# Side-chain replacements in a minibinder against a heterokaryon incompatibility domain

The target was a heterokaryon incompatibility domain-containing protein from sordariomyceta.

Target sequence: MWLLDTQTLKLQEIVDPSTVNYAILSHTWEHDEVSFQDISDLDSARKKAGFAKISKTCELSRQRSIPYAWVDTCCIDKSSSAELSEAINSMFQWYKLSVVCFVYLSDFTFDKALNSSRWFTRG

Starting minibinder: QSKRVEFINGGGEMPIDPELLFPILAGIFLKQQYERYKDKGEDEELLKQLEKQLKEVKEEIEKLLEEKEKQ

Predicted complex (target, then binder):
């Protein structure tokens, strides 16, 4: 599992996520997201529209003394089928092990997320 | 009252139990991956894996909702 250091915004590989404190970002994907490859060069990453979500997540994490953050767009190396498969299988566990979940949804996506969350309920 | 979930852009705070909200958020992530890959015509094993995980999330949500009705 790759995690962002909330102070440096550098990736660090963490073998056992239960041994560290991290925040997790839940967000809708838009154009111009910061990828795993993009985050290695912060000057390039800052030019991406999706950087604001990452920067804010890390800022809020630092305010809570949380050393790591997970963001799916930049913490998963999608060029690796094995890493993507691991994330898909572990996603629920990684939410449960996190110390806080930040939610970044547009107003339209927020309403859509509420409707999606009700797709398992009657009425 | 643990504040394990916070909205950081619009929407305000949601009065949802974090235990119920986490499976819903995981489901949103998995559905985004599924929608992304379902039309690419490749990685059938990935799509099967996504369908399996979405089913498990649905079952967890149904279980938690059933428990809340009893309270």
């Amino acid at each position: 599992m790759w995690l962002l250091d909330t102070q440096t915004l550098k990736l660090q590989e963490i073998v056992d996520p239960s041994t560290v404190n991290y925040a997790i970002l839940s967000h809708t994907w838009e154009h111009d997201e910061v990828s795993f490859q993009d985050i290695s060069d912060l000057d390039s990453a800052r030019k991406k529209a999706g950087f604001a979500k990452i920067s804010k997540t890390c800022e809020l994490s630092r305010q809570r003394s949380i050393p790591y953050a997970w963001v799916d767009t930049c913490c998963i190396d999608k060029s690796s089928s094995a890493e993507l498969s691991e994330a898909i299988n572990s996603m629920f566990q990684w939410y449960k092990l996190s110390v806080v979940c930040f939610v970044y949804l547009s107003d339209f996506t927020f309403d859509k997320a509420l409707n999606s969350s009700r797709w398992f309920t009657r009425g | 009252q643990s504040k394990r979930v916070e909205f950081i852009n619009g929407g305000g705070e949601m009065p949802i139990d974090p235990e119920l909200l986490f499976p819903i958020l995981a489901g949103i992530f998995l559905k985004q991956q599924y929608e992304r890959y379902k039309d690419k015509g490749e990685d059938e094993e990935l799509l099967k894996q996504l369908e399996k995980q979405l089913k498990e999330v649905k079952e967890e949500i149904e279980k938690l909702l059933e428990e809340k009705e009893k309270q």

Every structure and outcome here was computed, and none rests on a binding measurement.

Trial 1. The starting design served as the template, and the first replacement was L50A. Leu50, in the binder's second helix, rested against the target's Ile88. Predicted binding was reduced, and the variant could not be placed reliably on the target. Alanine was probably too short to cover Ile88 or to support the binder's own helical packing.

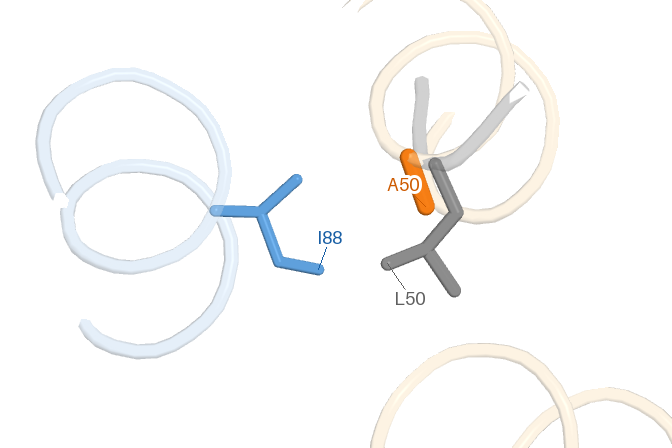
L50A beside target Ile88, with the old side chain gray, the new one orange and target residues blue. Only one of the repeated predictions is pictured each time, with dashes for its possible hydrogen bonds; the description keeps to bonds found in a majority of the models.

Trial 2. Next came R36Y+Q53H. Arg36, in the binder's first helix, lay against target Trp29 and near the like charge of Lys78; Gln53, in the second, touched target Ile88 and hydrogen-bonded to Asn89. Predicted binding was essentially unchanged. The tyrosine met both Trp29 and Lys78, and the histidine preserved the Ile88 contact and the Asn89 bond. A few contacts disappeared elsewhere, perhaps offsetting any relief of charge repulsion.

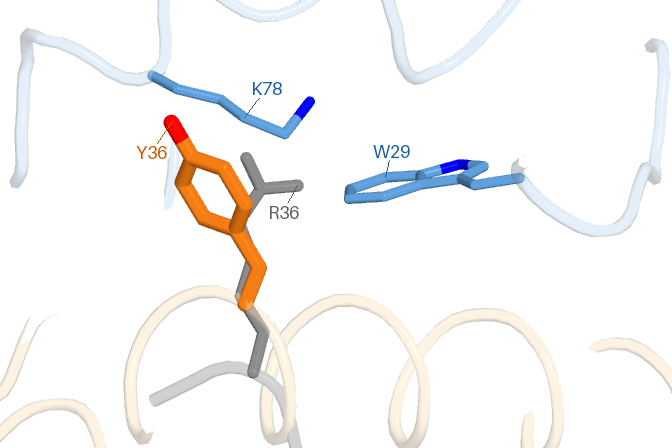
R36Y with target Trp29 and Lys78.

Trial 3. L46M altered a second-helix leucine that leaned on the target's Leu84 and Ile88. Computed binding held steady. Methionine retained those partners and also reached target Ser81 and Ser85, but brushing small polar residues presumably buried little extra hydrophobic surface.

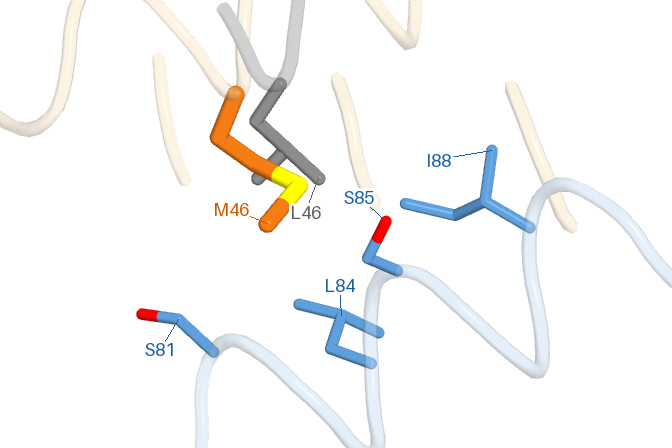
L46M among target Ser81, Leu84, Ser85 and Ile88.

Trial 4. In M14L+Q32M, the binder's loop residue Met14 had touched target Phe110, and its first-helix Gln32 had hydrogen-bonded to the backbone of target His27 and Trp29. The predicted effect was neutral. Leu14 found no lasting partner, while Met32 settled against target Thr28 and Trp29. Either the original contacts mattered little or the new packing compensated.

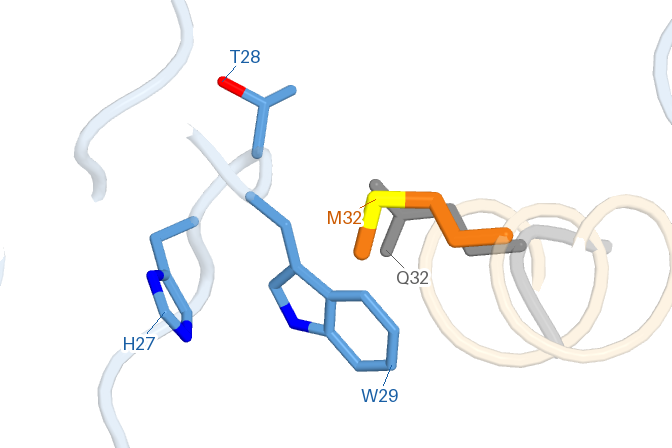
Q32M near target His27, Thr28 and Trp29.

Trial 5. L50I exchanged the binder's leucine on target Ile88 for its branched isomer. Predicted binding stayed about level. Isoleucine maintained the contact, which, taken with the alanine result, suggested that hydrophobic bulk mattered here more than exact shape.

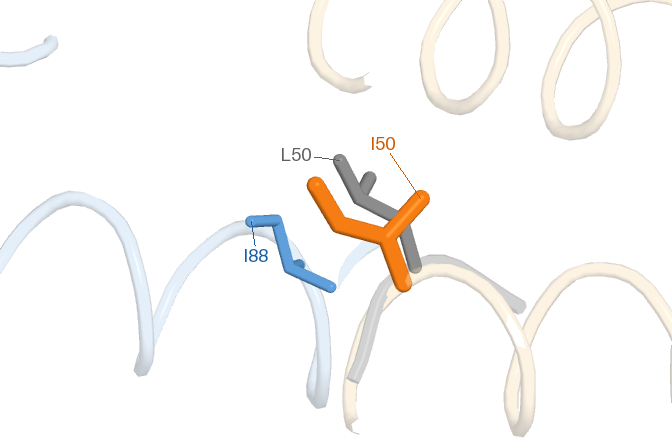
L50I beside target Ile88.

Trial 6. R36L replaced, on its own, the binder's arginine next to target Trp29 and Lys78. It was predicted to leave binding much as it was. Leucine still lay against Trp29. Since neither uncharged substitute had helped, repulsion from Lys78 was probably a minor burden.

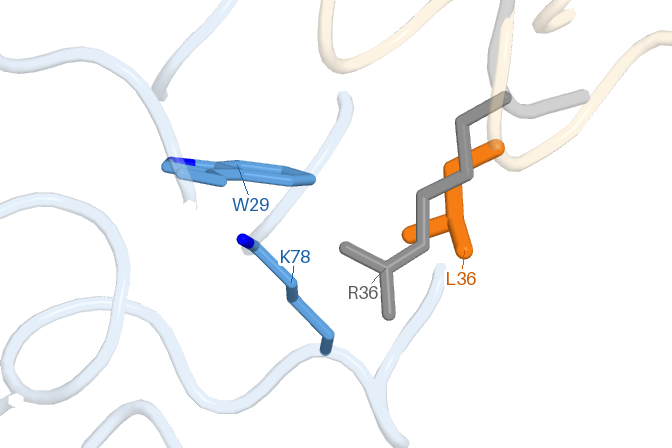
R36L with target Trp29 and Lys78.

Trial 7. P23M changed a proline in the binder's first helix that sat against target Phe92. Predicted binding was improved, and this variant became the template. Methionine kept the Phe92 contact, but the pose shifted: binder Lys3 now hydrogen-bonded to target Ser98 and the backbone of Tyr95, while binder Leu25 and Ala26 left Tyr95. A flexible hydrophobic side chain suits an aromatic neighbor, and removing proline may have let the helix settle better.

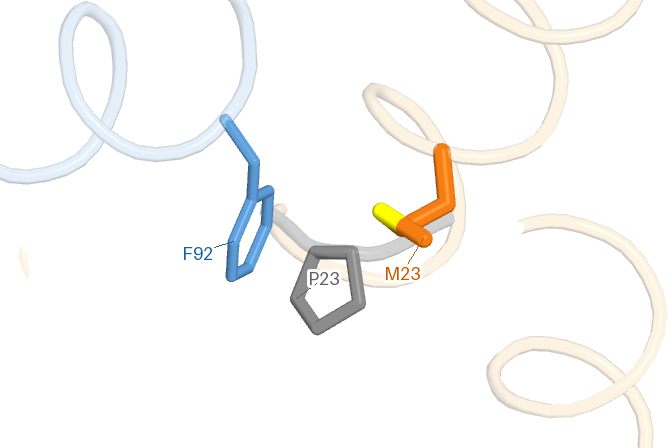
P23M against target Phe92.

Trial 8. L46I revisited binder Leu46, which in the new pose touched target Ser81, Leu84 and Ser85. Computed binding barely moved. Isoleucine kept the serines and let go of Leu84, with small gains elsewhere. The position seemed tolerant of different medium-sized hydrophobic residues.

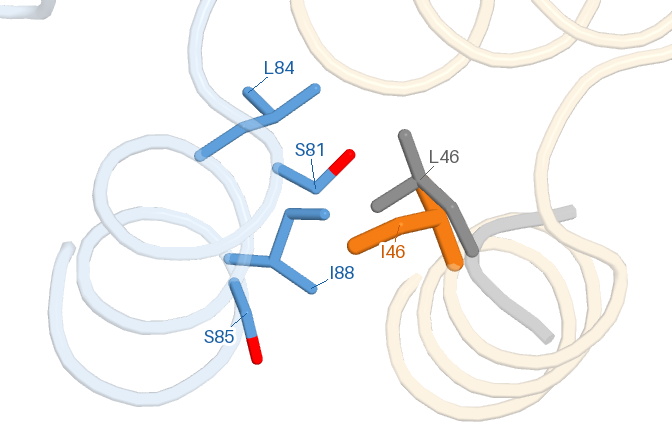
L46I near target Ser81, Leu84, Ser85 and Ile88.

Trial 9. P18E replaced a proline near the start of the binder's first helix that only grazed target Tyr95. The predicted effect was negative. Glutamate made no persistent contact, and binder Phe22 lost its hold on target Met91 and Phe92. The proline may have served mainly to shape the helix and position its neighbors.

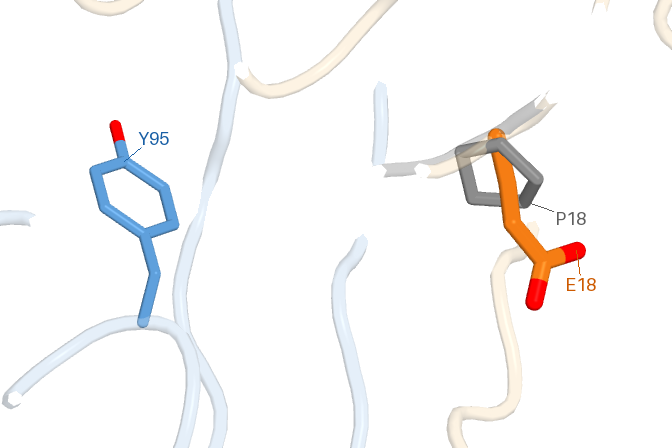
P18E near target Tyr95.

Trial 10. L21H+I28Q put two polar residues into the binder's first helix. Leu21 had rested on target Val103 and Leu105, whereas Ile28 had no regular partner in this pose. Predicted binding was much stronger, and the pair was carried into the template. His21 hydrogen-bonded to target Ser26 and the backbone of Tyr104 while fitting against His27 and Val103. Gln28 just skimmed target His27, Thr28 and Trp29. A ring that both fills space and satisfies polar groups offered a plausible explanation, although the two contributions were not separated.

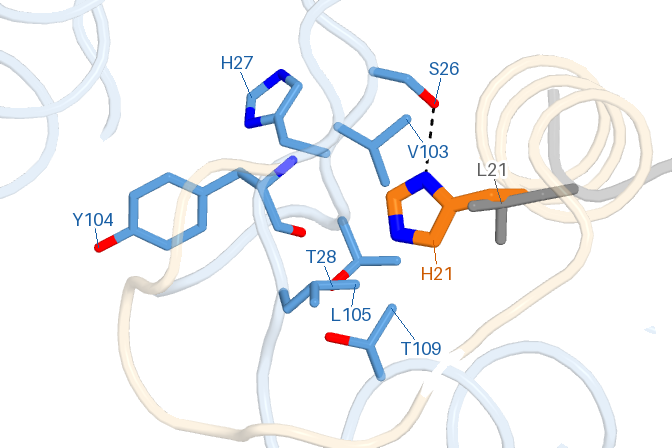
L21H surrounded by target Ser26, His27, Val103, Tyr104 and Leu105.

Trial 11. I8Y+F29Y introduced two tyrosines. Ile8, on the binder's strand, paired its backbone with target Val103 and Leu105 and laid its side chain on Leu60, Phe102 and Tyr104. Phe29, in the first helix, nestled among target Trp29, Ile76, Lys78, Leu84, Ala87, Ile88 and Met91. Computed binding went down sharply, and no dependable pose emerged. A bulky ring might have crowded the strand, or a hydroxyl might have been buried without a partner; the blame could not be assigned to either replacement.

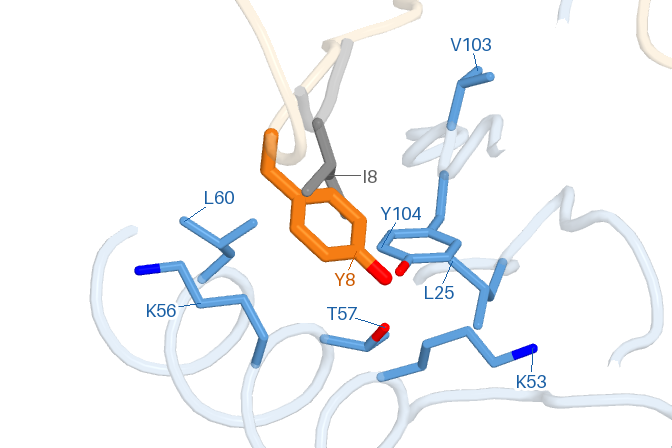
I8Y with target Lys56, Leu60, Val103 and Tyr104 among its neighbors.

Trial 12. F22R exchanged a first-helix phenylalanine enclosed by target Ile24, Ser26, Trp70, Met91, Phe92 and Tyr95. This was predicted to diminish binding severely, leaving the binder's placement uncertain. The likely cause was a charge forced into a largely hydrophobic pocket, together with the loss of the ring that had filled it.

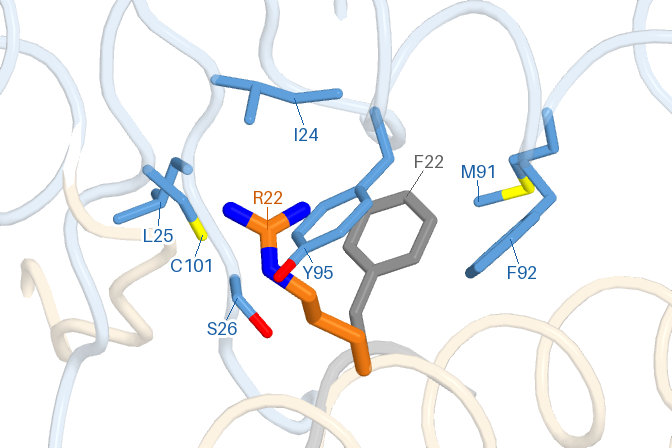
F22R, laid onto the earlier design's pose, among target Ile24, Ser26, Met91, Phe92 and Tyr95.

Trial 13. Q33M+D43N combined changes to the binder's first-helix Gln33, which lay on target Leu84, and its loop residue Asp43, which scarcely reached target Ser81. Predicted binding was weaker. Met33 added a contact with target Lys78, and Asn43 remained as marginal as the aspartate. These contacts did not explain the decline.

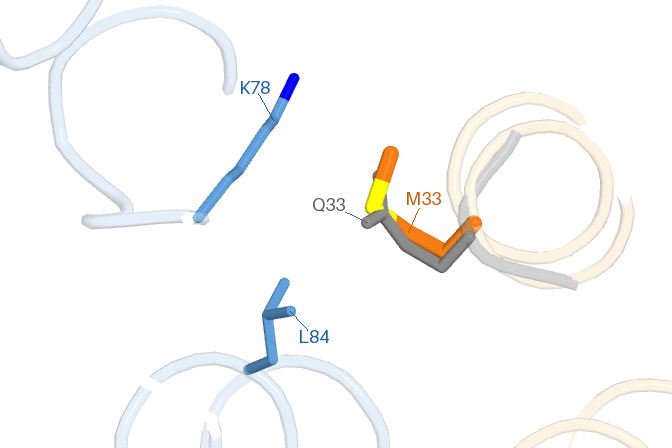
Q33M between target Lys78 and Leu84.

Trial 14. H21N replaced the binder's histidine that bridged target Ser26 and the Tyr104 backbone and touched His27 and Val103. The predicted effect was strongly negative. Asparagine lost the hydrogen bonds and only brushed target Val103 and Phe110. Polarity alone thus seemed insufficient: histidine probably supplied a reach and shape that asparagine lacked, along with bonds that leucine could not make.

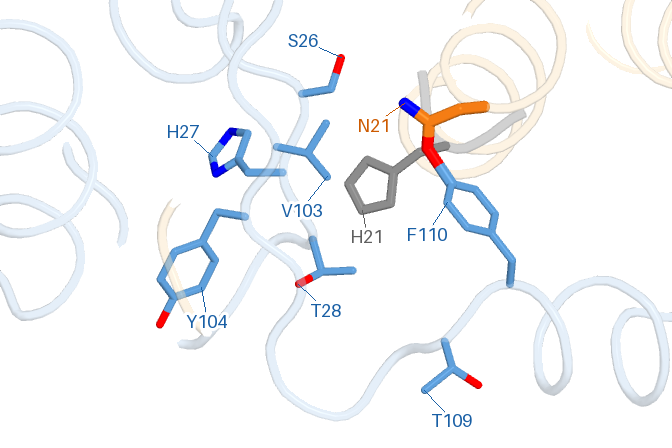
H21N near target Ser26, His27, Val103, Tyr104 and Phe110.

Trial 15. A26L enlarged an alanine in the binder's first helix that was only just within reach of target Met91. The replacement was predicted to boost binding, and it joined the template. Leucine made firm contact with Met91, probably filling a hydrophobic gap that the methyl group had left open.

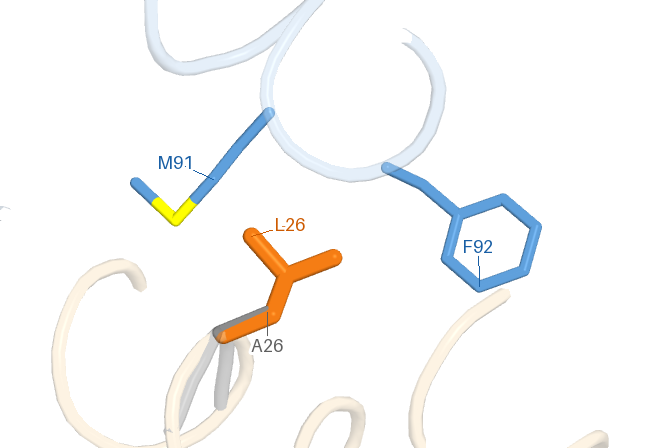
A26L beside target Met91 and Phe92.

Trial 16. F29Q changed only the binder's phenylalanine in the pocket lined by target Trp29, Ile76, Leu84, Ile88 and Met91, among others. Predicted binding was greatly reduced, and no convincing pose remained. An amide could presumably neither fill this greasy pocket nor make up for the water it would have to shed.

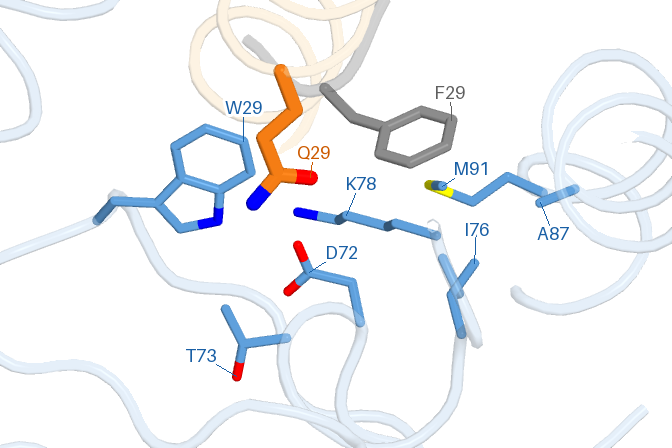
F29Q, laid onto the earlier design's pose, among target Trp29, Ile76, Lys78, Ala87 and Met91.

Trial 17. G10M added a side chain to a binder loop glycine whose backbone hydrogen-bonded to that of target Leu105. Computed binding went down. Methionine merely grazed Leu105, the backbone bond was gone, and binder Ile24 lost target Phe110 and Leu114. The loop may have needed a conformation that glycine adopts more easily than other residues.

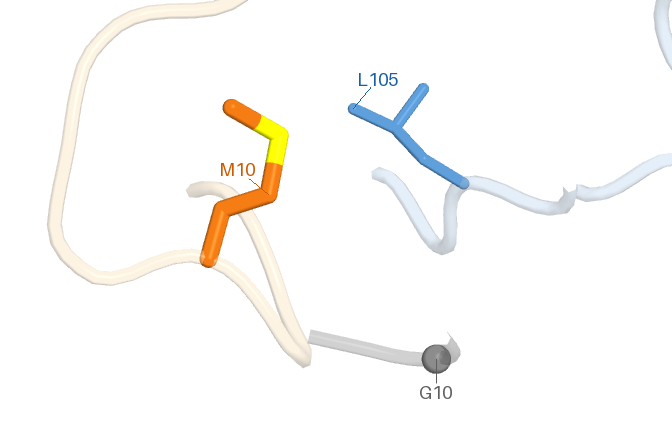
G10M near target Leu105, with the old binder laid onto the new pose.

Trial 18. Q33M was now tried alone, again replacing the binder's glutamine on target Leu84. Predicted binding was reduced. As before, methionine touched both Leu84 and Lys78 of the target, so this replacement could account for the earlier decline without D43N. The contacts gave no clear reason, though a polar group may be more comfortable beside the lysine.

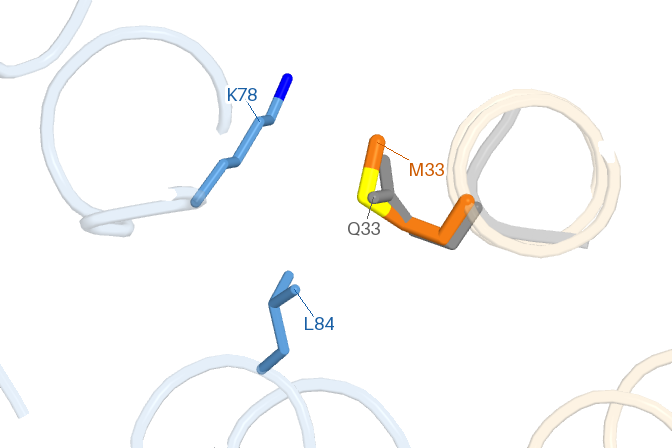
Q33M on its own, with target Lys78 and Leu84.

Trial 19. Q49L+Q53N altered the binder's second helix, where Gln49 hydrogen-bonded to target Ser85 and Asn89, and Gln53 touched target Ile88. Predicted binding was about the same. Leu49 lay across Ser85, Ile88 and Asn89, and Asn53 stayed on Ile88. Nonpolar packing may have roughly repaid the lost hydrogen bonds.

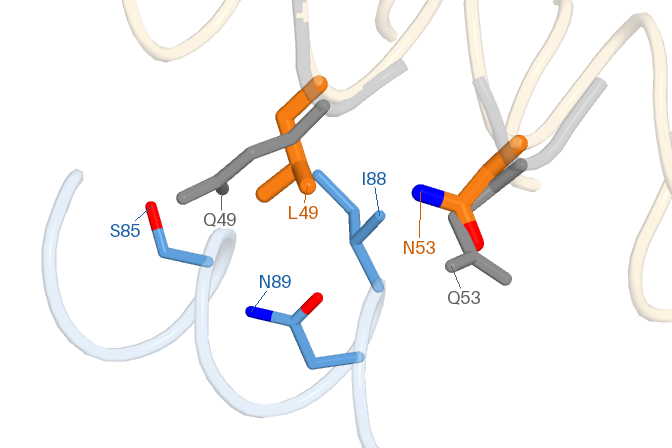
Q49L+Q53N facing target Ser85, Ile88 and Asn89.

The best design was the template from trial 15, carrying L21H+P23M+A26L+I28Q. Its predicted binding was far stronger than that of the starting design, and its interface was modelled with confidence.

Final sequence: QSKRVEFINGGGEMPIDPELHFMILLGQFLKQQYERYKDKGEDEELLKQLEKQLKEVKEEIEKLLEEKEKQ

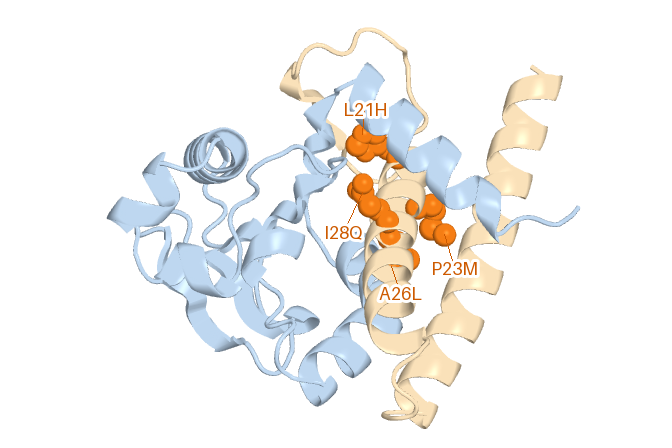
The final complex, with the target pale blue, the binder pale orange and side chains that differ from the start as orange spheres.

The predictions favored a binder whose first helix carried the interface. They called for Phe22 and Phe29 in the target's hydrophobic pockets on either side of Met91, with leucine at binder position 26 covering Met91 itself and methionine at 23 against target Phe92. At binder position 21 they preferred histidine, linking target Ser26 to the Tyr104 backbone; glutamine at 28 accompanied it but was never tested alone. The modelled complex also retained the binder's strand, from Glu6 to Ile8, paired with the target's backbone, and a glycine-rich loop along target Leu105.

The second helix appeared more forgiving, provided binder position 50 kept a hydrophobic side chain of about leucine's size against target Ile88. The replacements tried at binder positions 14, 32, 36, 46, 49 and 53 made little predicted difference. What the predictions disfavored in the binder was charge or an amide in place of the pocket phenylalanines, tyrosines at 8 and 29 together, asparagine at 21, alanine at 50, methionine at 33, and giving up Gly10 or Pro18, whose value probably lay in shaping the backbone.